# Reading the interface between a minibinder and an archaeal ParB/Sulfiredoxin protein

The surface this binder covers is part helix and part loop, with charged side chains lying among aromatic and aliphatic ones. It belongs to a ParB/Sulfiredoxin domain-containing protein from Archaea.

The target sequence is: MDLVGKGMSWAEDDVRLVPVEWLKAHEEIKPKNMEKLLEMTLKWDGFTKPLIADKATGTILDGHHRFAVAQRLGLARIPVVCIDYLGDDTVELELWPASELVSISKQEVVDMALSSNLYPPKTTRHRISDYLPPIHVSLKRLSLLTPSQPVENVS

The starting design, a helical minibinder of 63 residues, is: SLEELRNIFERLVRKAKEKRRSGGEVDLGSVVKEFVREVRENGLAKYYKEVDKFIEEFYEELQ

Here is the predicted structure of the unmutated complex.
């Protein structure tokens, strides 16, 4: 595919503020990493990277520590780029070398997220062919409740 | 270019330190917000790993 300049990156308009409770984790976090990220998040008053999640289910594909920070802070919203995880062949799922699993499918990741169970830390990683835009979304904005609106664009 | 990204970082650090020296308050969130805005306006978002590192450096430089 020769769309490098236009098709290789997400713009800020592709980032949405979704309800924190809509997201579903599938992997445990490392508490020390979460505490460090929390400290930095408070210092620069917000999130500087969007998470990546499956648009159909809310399964977190990248950003479990940012999700934990949002929960710790009691935020209402969190910035996410939503993708069609099961339908997008360009999103590659891999196991970390230290994982005890032999194989894993995207459906199993989704099933884990929906089951309220968690893999150990550093079990899965996703290779996504594009980069995410740097952002700054303030904690004040992420604390606002939006009536009956499940997803909003970051503007 | 990476040099342009570094120049933006250094200018914003210098501006913040001058404001602090003049008795003003430095709001790290505002500094990071301005950095992100300039990065995007100058087409530098492709250096996202370096951008992340510079954002962390603001934390170190302007504590």
């Amino acid at each position: 595919m020769d769309l490098v300049g236009k098709g290789m990156s997400w713009a800020e308009d592709d980032v949405r503020l979704v309800p924190v409770e809509w997201l579903k984790a599938h992997e445990e976090i490392k508490p020390k990493n979460m505490e460090k990220l929390l400290e930095m998040t408070l210092k620069w008053d917000g999130f500087t990277k969007p998470l990546i999640a499956d648009k159909a289910t809310g399964t977190i594909l990248d950003g479990h520590h940012r999700f934990a920070v949002a929960q710790r802070l009691g935020l209402a919203r969190i910035p996410v780029v939503c993708i069609d995880y099961l339908g997008d062949d360009t999103v590659e799922l891999e196991l970390w070398p230290a994982s005890e699993l032999v194989s894993i499918s995207k459906q199993e990741v989704v099933d884990m997220a929906l089951s309220s169970n968690l893999y150990p830390p550093k079990t899965t990683r996703h290779r996504i062919s594009d980069y995410l835009p740097p952002i700054h979304v303030s904690l004040k904005r992420l604390s606002l409740l939006t009536p009956s609106q499940p997803v909003e664009n970051v503007s | 270019s990476l040099e342009e990204l570094r120049n933006i970082f250094e200018r914003l650090v210098r501006k913040a330190k001058e404001k602090r020296r003049s008795g003003g308050e430095v709001d790290l969130g505002s500094v990071v917000k301005e950095f992100v805005r300039e990065v995007r306006e100058n087409g530098l978002a492709k250096y996202y790993k370096e951008v992340d590192k510079f954002i962390e450096e603001f934390y170190e430089e302007l504590q």

Every structure and binding outcome here comes from computation, and none from measurement. Each variant is built on the template, meaning the best design so far, and compared with it.

## Along helices 2 and 3

Binder R40, on helix 2, forms a salt bridge with target E12. Is it true that R40I would impair recognition of the target?

Not true; predicted recognition holds about steady, and the template keeps R40. Isoleucine gives up the salt bridge and only grazes target P134, which suggests that this charge pair adds little overall.

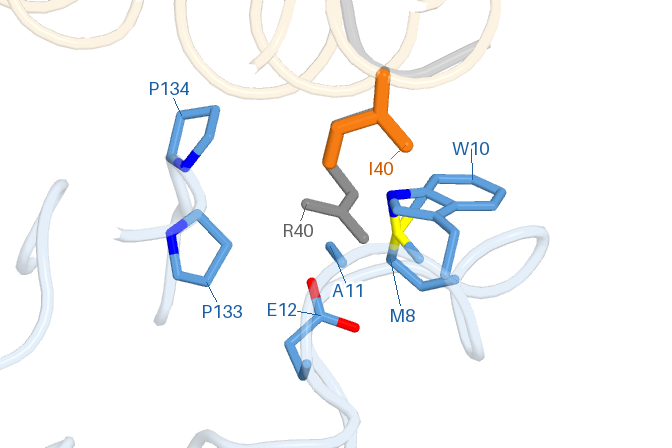
R40I, with the old side chain in gray, the new one in orange, and target residues including E12, P133 and P134 in blue. In every panel, a dashed line is a polar contact in that particular model; the text goes by what most predictions agree on, which may be fewer bonds.

On helix 3, binder Y59 hydrogen-bonds to target E39 and lies against E39, M40, K43 and W44. How does Y59R affect recognition?

Recognition is predicted to suffer, so Y59 stays. Arginine still reaches target K43 and W44 but loses E39 and M40. A flexible, charged chain is probably a poor substitute for a broad ring tipped with a hydroxyl.

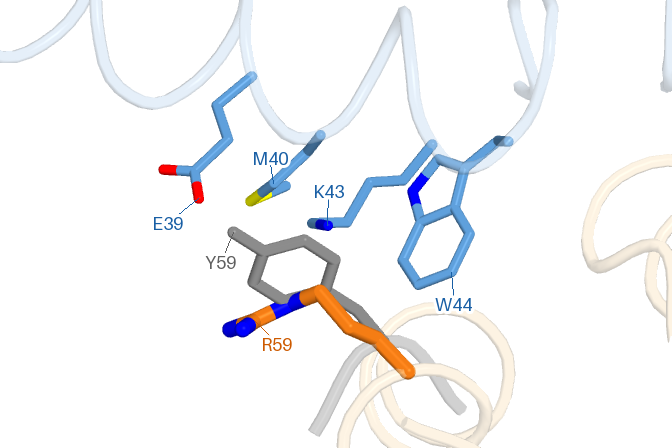
Y59R beside target E39, M40, K43 and W44.

Binder F54, also on helix 3, has no lasting contact with the target. Gain, loss or no change from F54L?

Essentially no change is predicted, and F54 remains. Leucine makes no lasting contact either, and presumably serves the binder's own fold about as well.

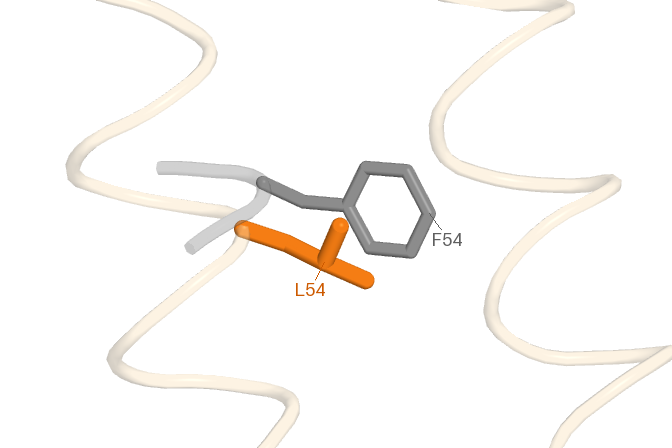
F54L, with no target residue near enough to be drawn.

Binder A45, in the loop between these helices, rests on target P134, while I55 on helix 3 meets target W44 and T48. Suppose we say that A45T/I55G would impair recognition. True?

True; the predicted loss is large, and neither replacement is kept. The variant cannot be placed reliably on the target. Glycine removes a hydrophobic side chain and tends to loosen helices, and threonine might crowd the loop, but their effects cannot be separated.

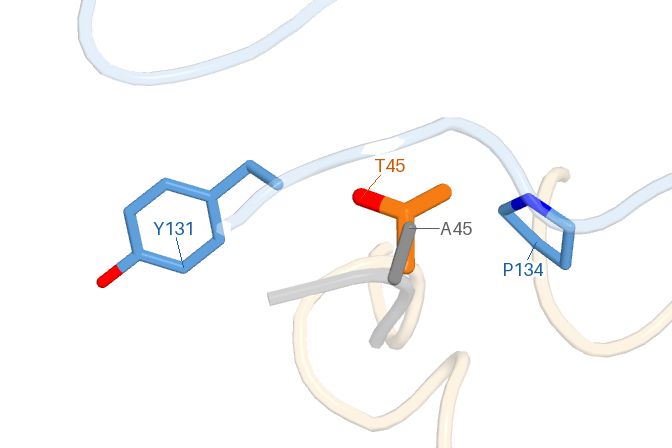
A45T beside target Y131 and P134.

Binder V51 reaches from helix 3 to the ring of target P134. What happens to recognition with V51M?

Predicted recognition suffers badly, and the template keeps V51. No trustworthy bound arrangement emerges, so there are no new contacts to read. Both side chains are hydrophobic, so the difficulty may be shape, with methionine too long for the space valine fills.

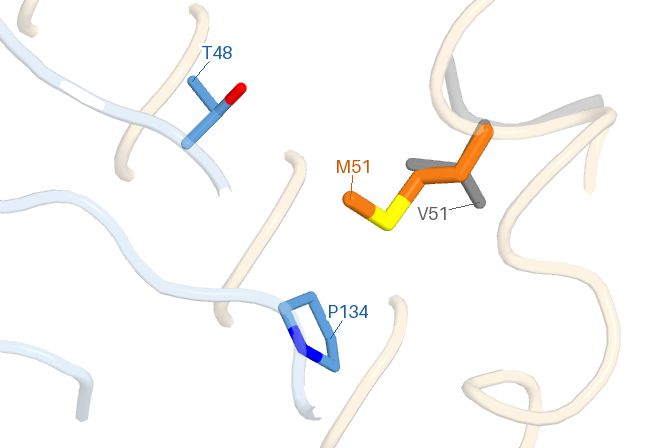
V51M beside target T48 and P134.

Binder G29, on helix 2, just brushes target K43, W44, D45 and H136. Does G29H bring a gain, a loss or no change?

A large computed loss, so G29 stays. The binder's position on the target becomes uncertain. A likely explanation is that glycine lets the helix approach closely, leaving no room for a histidine ring.

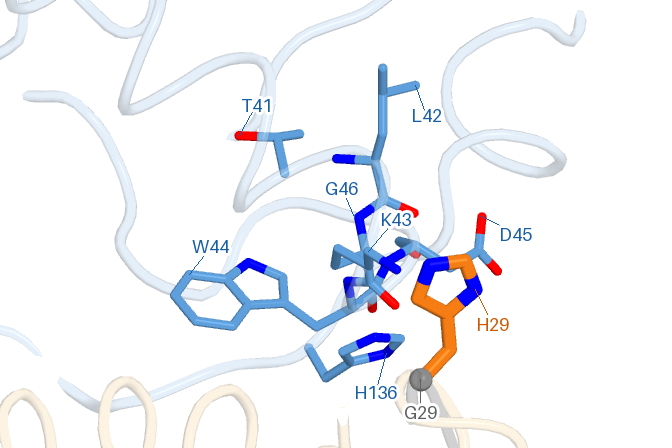
G29H laid onto the template's pose, among target residues including K43, W44, D45 and H136.

## The target loop from Y131 to H136

Binder Y48, on helix 3, lies against target Y131. The claim is that Y48S would impair recognition. Does it hold?

It does not; predicted recognition improves greatly, and this variant becomes the template. Serine still contacts target Y131, so the list of partners does not explain the gain. Perhaps the bulky ring hinders the approach to this loop, or serine better suits the beginning of a helix.

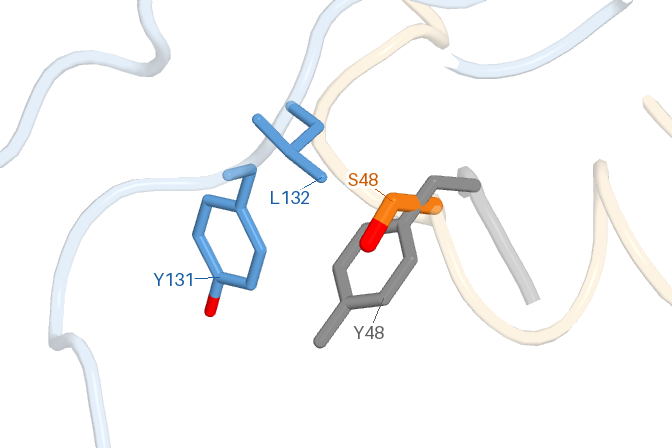
Y48S beside target Y131 and L132.

With binder S48 now touching target Y131, how should we expect recognition to respond to S48M?

It suffers in the prediction, and S48 is retained. Methionine contacts both Y131 and L132 on the target, so touching more residues need not make a better design. Together with the tyrosine result, this suggests a preference for a small or polar side chain.

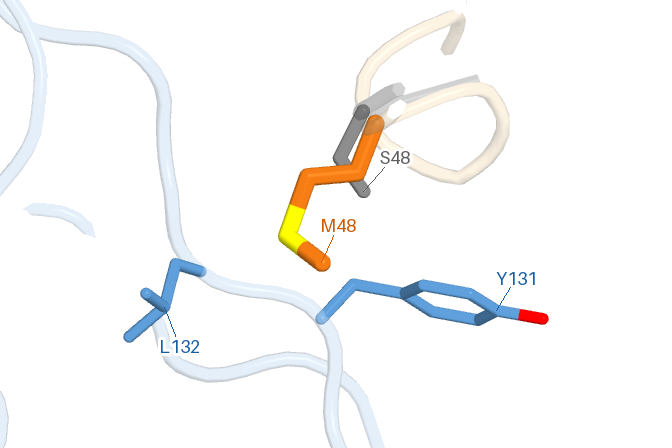
S48M beside target Y131 and L132.

Binder K33, on helix 2, leans on target H136. Gain, loss or no change from K33Q?

A predicted loss, so K33 stays. Glutamine also contacts target H136, which leaves the cause unclear. Lysine's positive charge or longer hydrocarbon stem may matter.

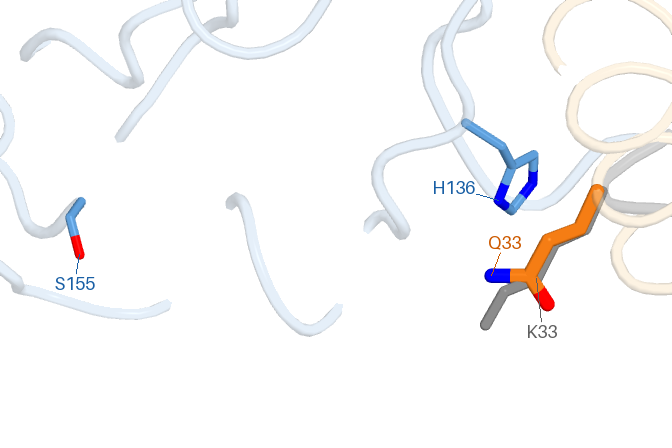
K33Q beside target H136 and S155.

## Helix 2 and the binder's C-terminus

Binder R37 has no regular partner on the target. R40, a turn along helix 2, pairs with target E12 and in this template also hydrogen-bonds to the backbone of target P134. Is it true that R37E/R40E would impair recognition?

True; modelled recognition is severely impaired, and the template is unchanged. No dependable complex is obtained. Glutamate at position 40 could repel target E12, but two charges are reversed together, and neither can take the blame alone.

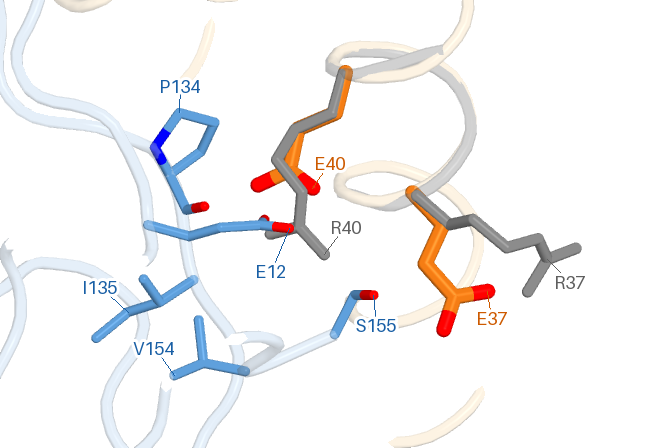
R37E/R40E laid onto the template's pose, near target E12, P134, I135, V154 and S155.

Binder R40 thus still contacts target E12 and P134, while Q63, at the binder's C-terminus, has no settled contact. What does R40L/Q63N do to recognition?

Predicted recognition improves, and both replacements enter the template. L40 rests against target P134 and N63 against target K43, although the salt bridge and hydrogen bond of R40 disappear and binder A45 loses its contact with P134. Leucine plausibly suits the nonpolar proline ring, but either replacement could supply the gain, especially since the similar R40I makes little difference in the starting design.

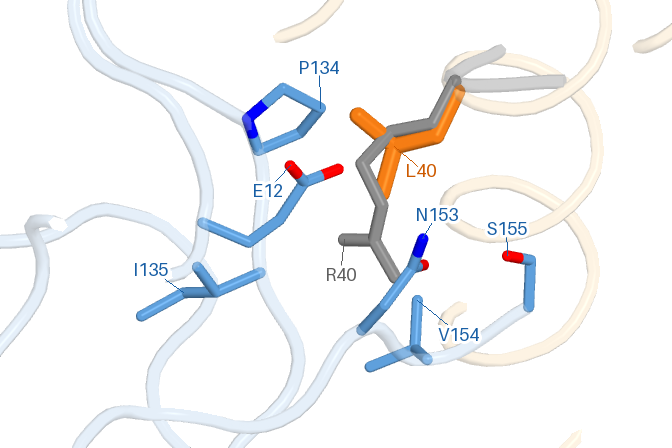
R40L among target residues including E12, P134 and I135.

Binder S30 sits on helix 2 without consistently touching the target. Is S30A a gain, a loss or no change?

No appreciable change is computed, so S30 remains. Alanine also finds no regular partner, and its usual liking for helices brings no evident benefit.

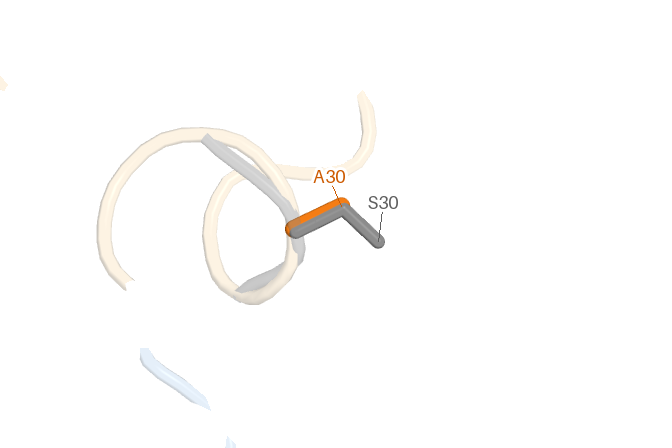
S30A, with no target residue close enough to show.

## Around target W44

Binder I55 lies against target W44 and T48 and has a backbone hydrogen bond with W44, while E41 on helix 2 has no lasting target contact. Suppose we claim that E41S/I55L would impair recognition. True?

Not true; predicted recognition stays about level, and the pair is not carried forward. L55 preserves the contacts of isoleucine, and S41 gains none. Elsewhere, binder D52 and E56 no longer press against target K49 and W44, respectively. Leucine seems an adequate hydrophobic stand-in, at least in this combination.

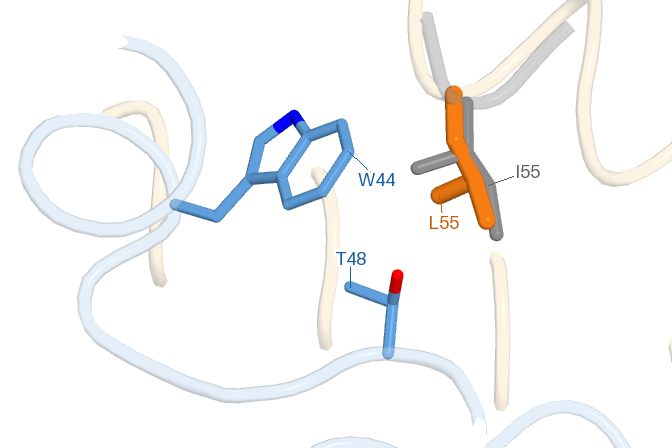
I55L beside target W44 and T48.

The template still has I55 against target W44 and T48, and N63 against target K43. How does recognition fare with I55T/N63R?

It is predicted to suffer, so both replacements are set aside. T55 keeps the same partners and the backbone hydrogen bond, whereas R63 has no stable contact. Threonine offers less hydrophobic surface, and arginine may be repelled by target K43; either could account for the decline.

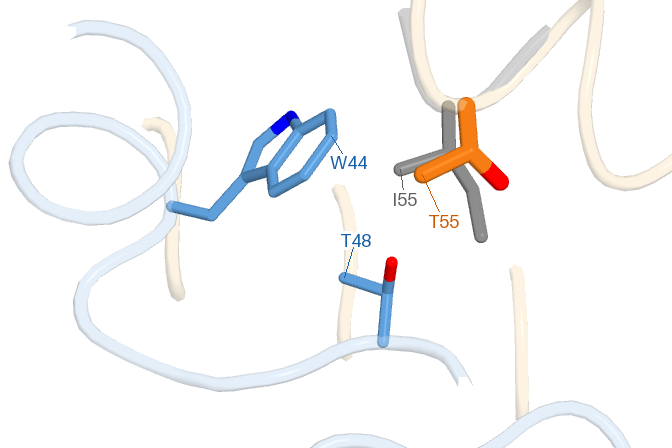
I55T beside target W44 and T48.

Binder L28, on helix 2, rests against target K43 and W44, while S48 by now only skims target Y131 and L132. Gain, loss or no change from L28G/S48P?

A computed loss, and the template stands. G28 scarcely reaches target K43 and W44, while P48 sits against target Y131. Binder V32 and D52 lose their packing with target H136 and K49, respectively, and binder I55 loses its backbone hydrogen bond. Removing leucine may loosen the fit around target W44, though proline could also shift helix 3.

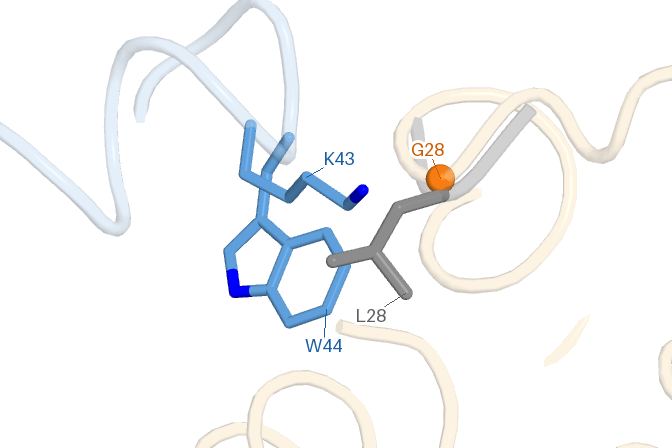
L28G beside target K43 and W44.

## Helix 1

Binder K15, on helix 1, makes no sustained contact with the target. Is it true that K15E would impair recognition?

Not true; modelled recognition is much the same, and K15 stays. Glutamate likewise finds no target partner, although binder D52 no longer presses against target K49. This position is probably too far from the target for its charge to matter much.

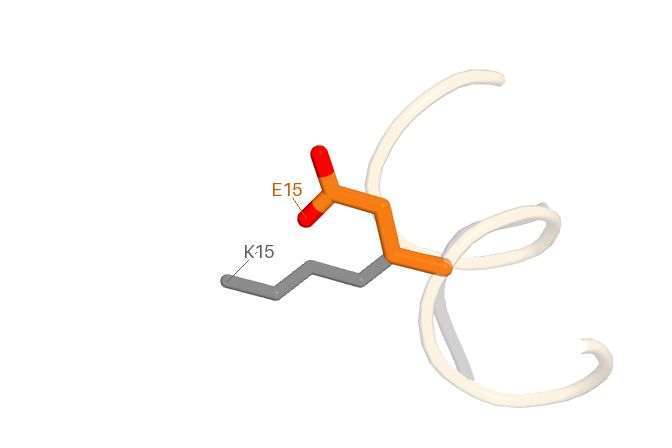
K15E, with no target residue within drawing range.

## The whole interface

The best design overall carries R40L/Y48S/Q63N and is predicted to recognise the target far better than the starting design.

Its sequence is: SLEELRNIFERLVRKAKEKRRSGGEVDLGSVVKEFVREVLENGLAKYSKEVDKFIEEFYEELN

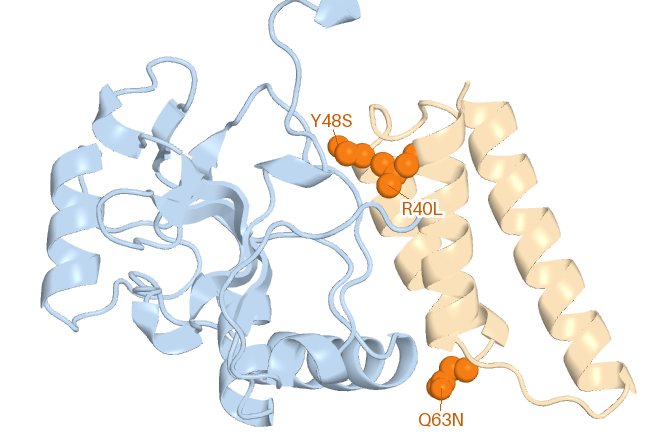
The final complex, with the target in pale blue, the binder in pale orange, and side chains that differ from the start as orange spheres.

So what does this target want from a binder? Around target K43 and W44, the predictions favor hydrophobic side chains at binder positions 28, 32 and 55, with leucine apparently acceptable in place of I55. They favor glycine at position 29, whose backbone hydrogen-bonds to that of target K43 in the final design, and tyrosine at 59, reaching target E39 and M40. Binder N63 adds a contact with target K43. Binder D52 and E60 form salt bridges with target K49 and K36, respectively, though no variant replaces either.

Along the target loop from Y131 to H136, the predictions favor a small serine at binder position 48, a compact valine at 51 and lysine at 33. Binder V36 and L40 add nonpolar contacts with target P134, although the benefit of L40 is seen only together with N63. Binder positions 15, 30 and 54 lie off the interface and tolerate the replacements tried.

The predictions argue against bulky side chains at binder positions 29, 48 and 51, against glutamine at 33 and against arginine at 59. Less certainly, because these replacements come in pairs, they also discourage glycine at 28 or 55, the combination I55T/N63R, and negative charge at 37 and 40.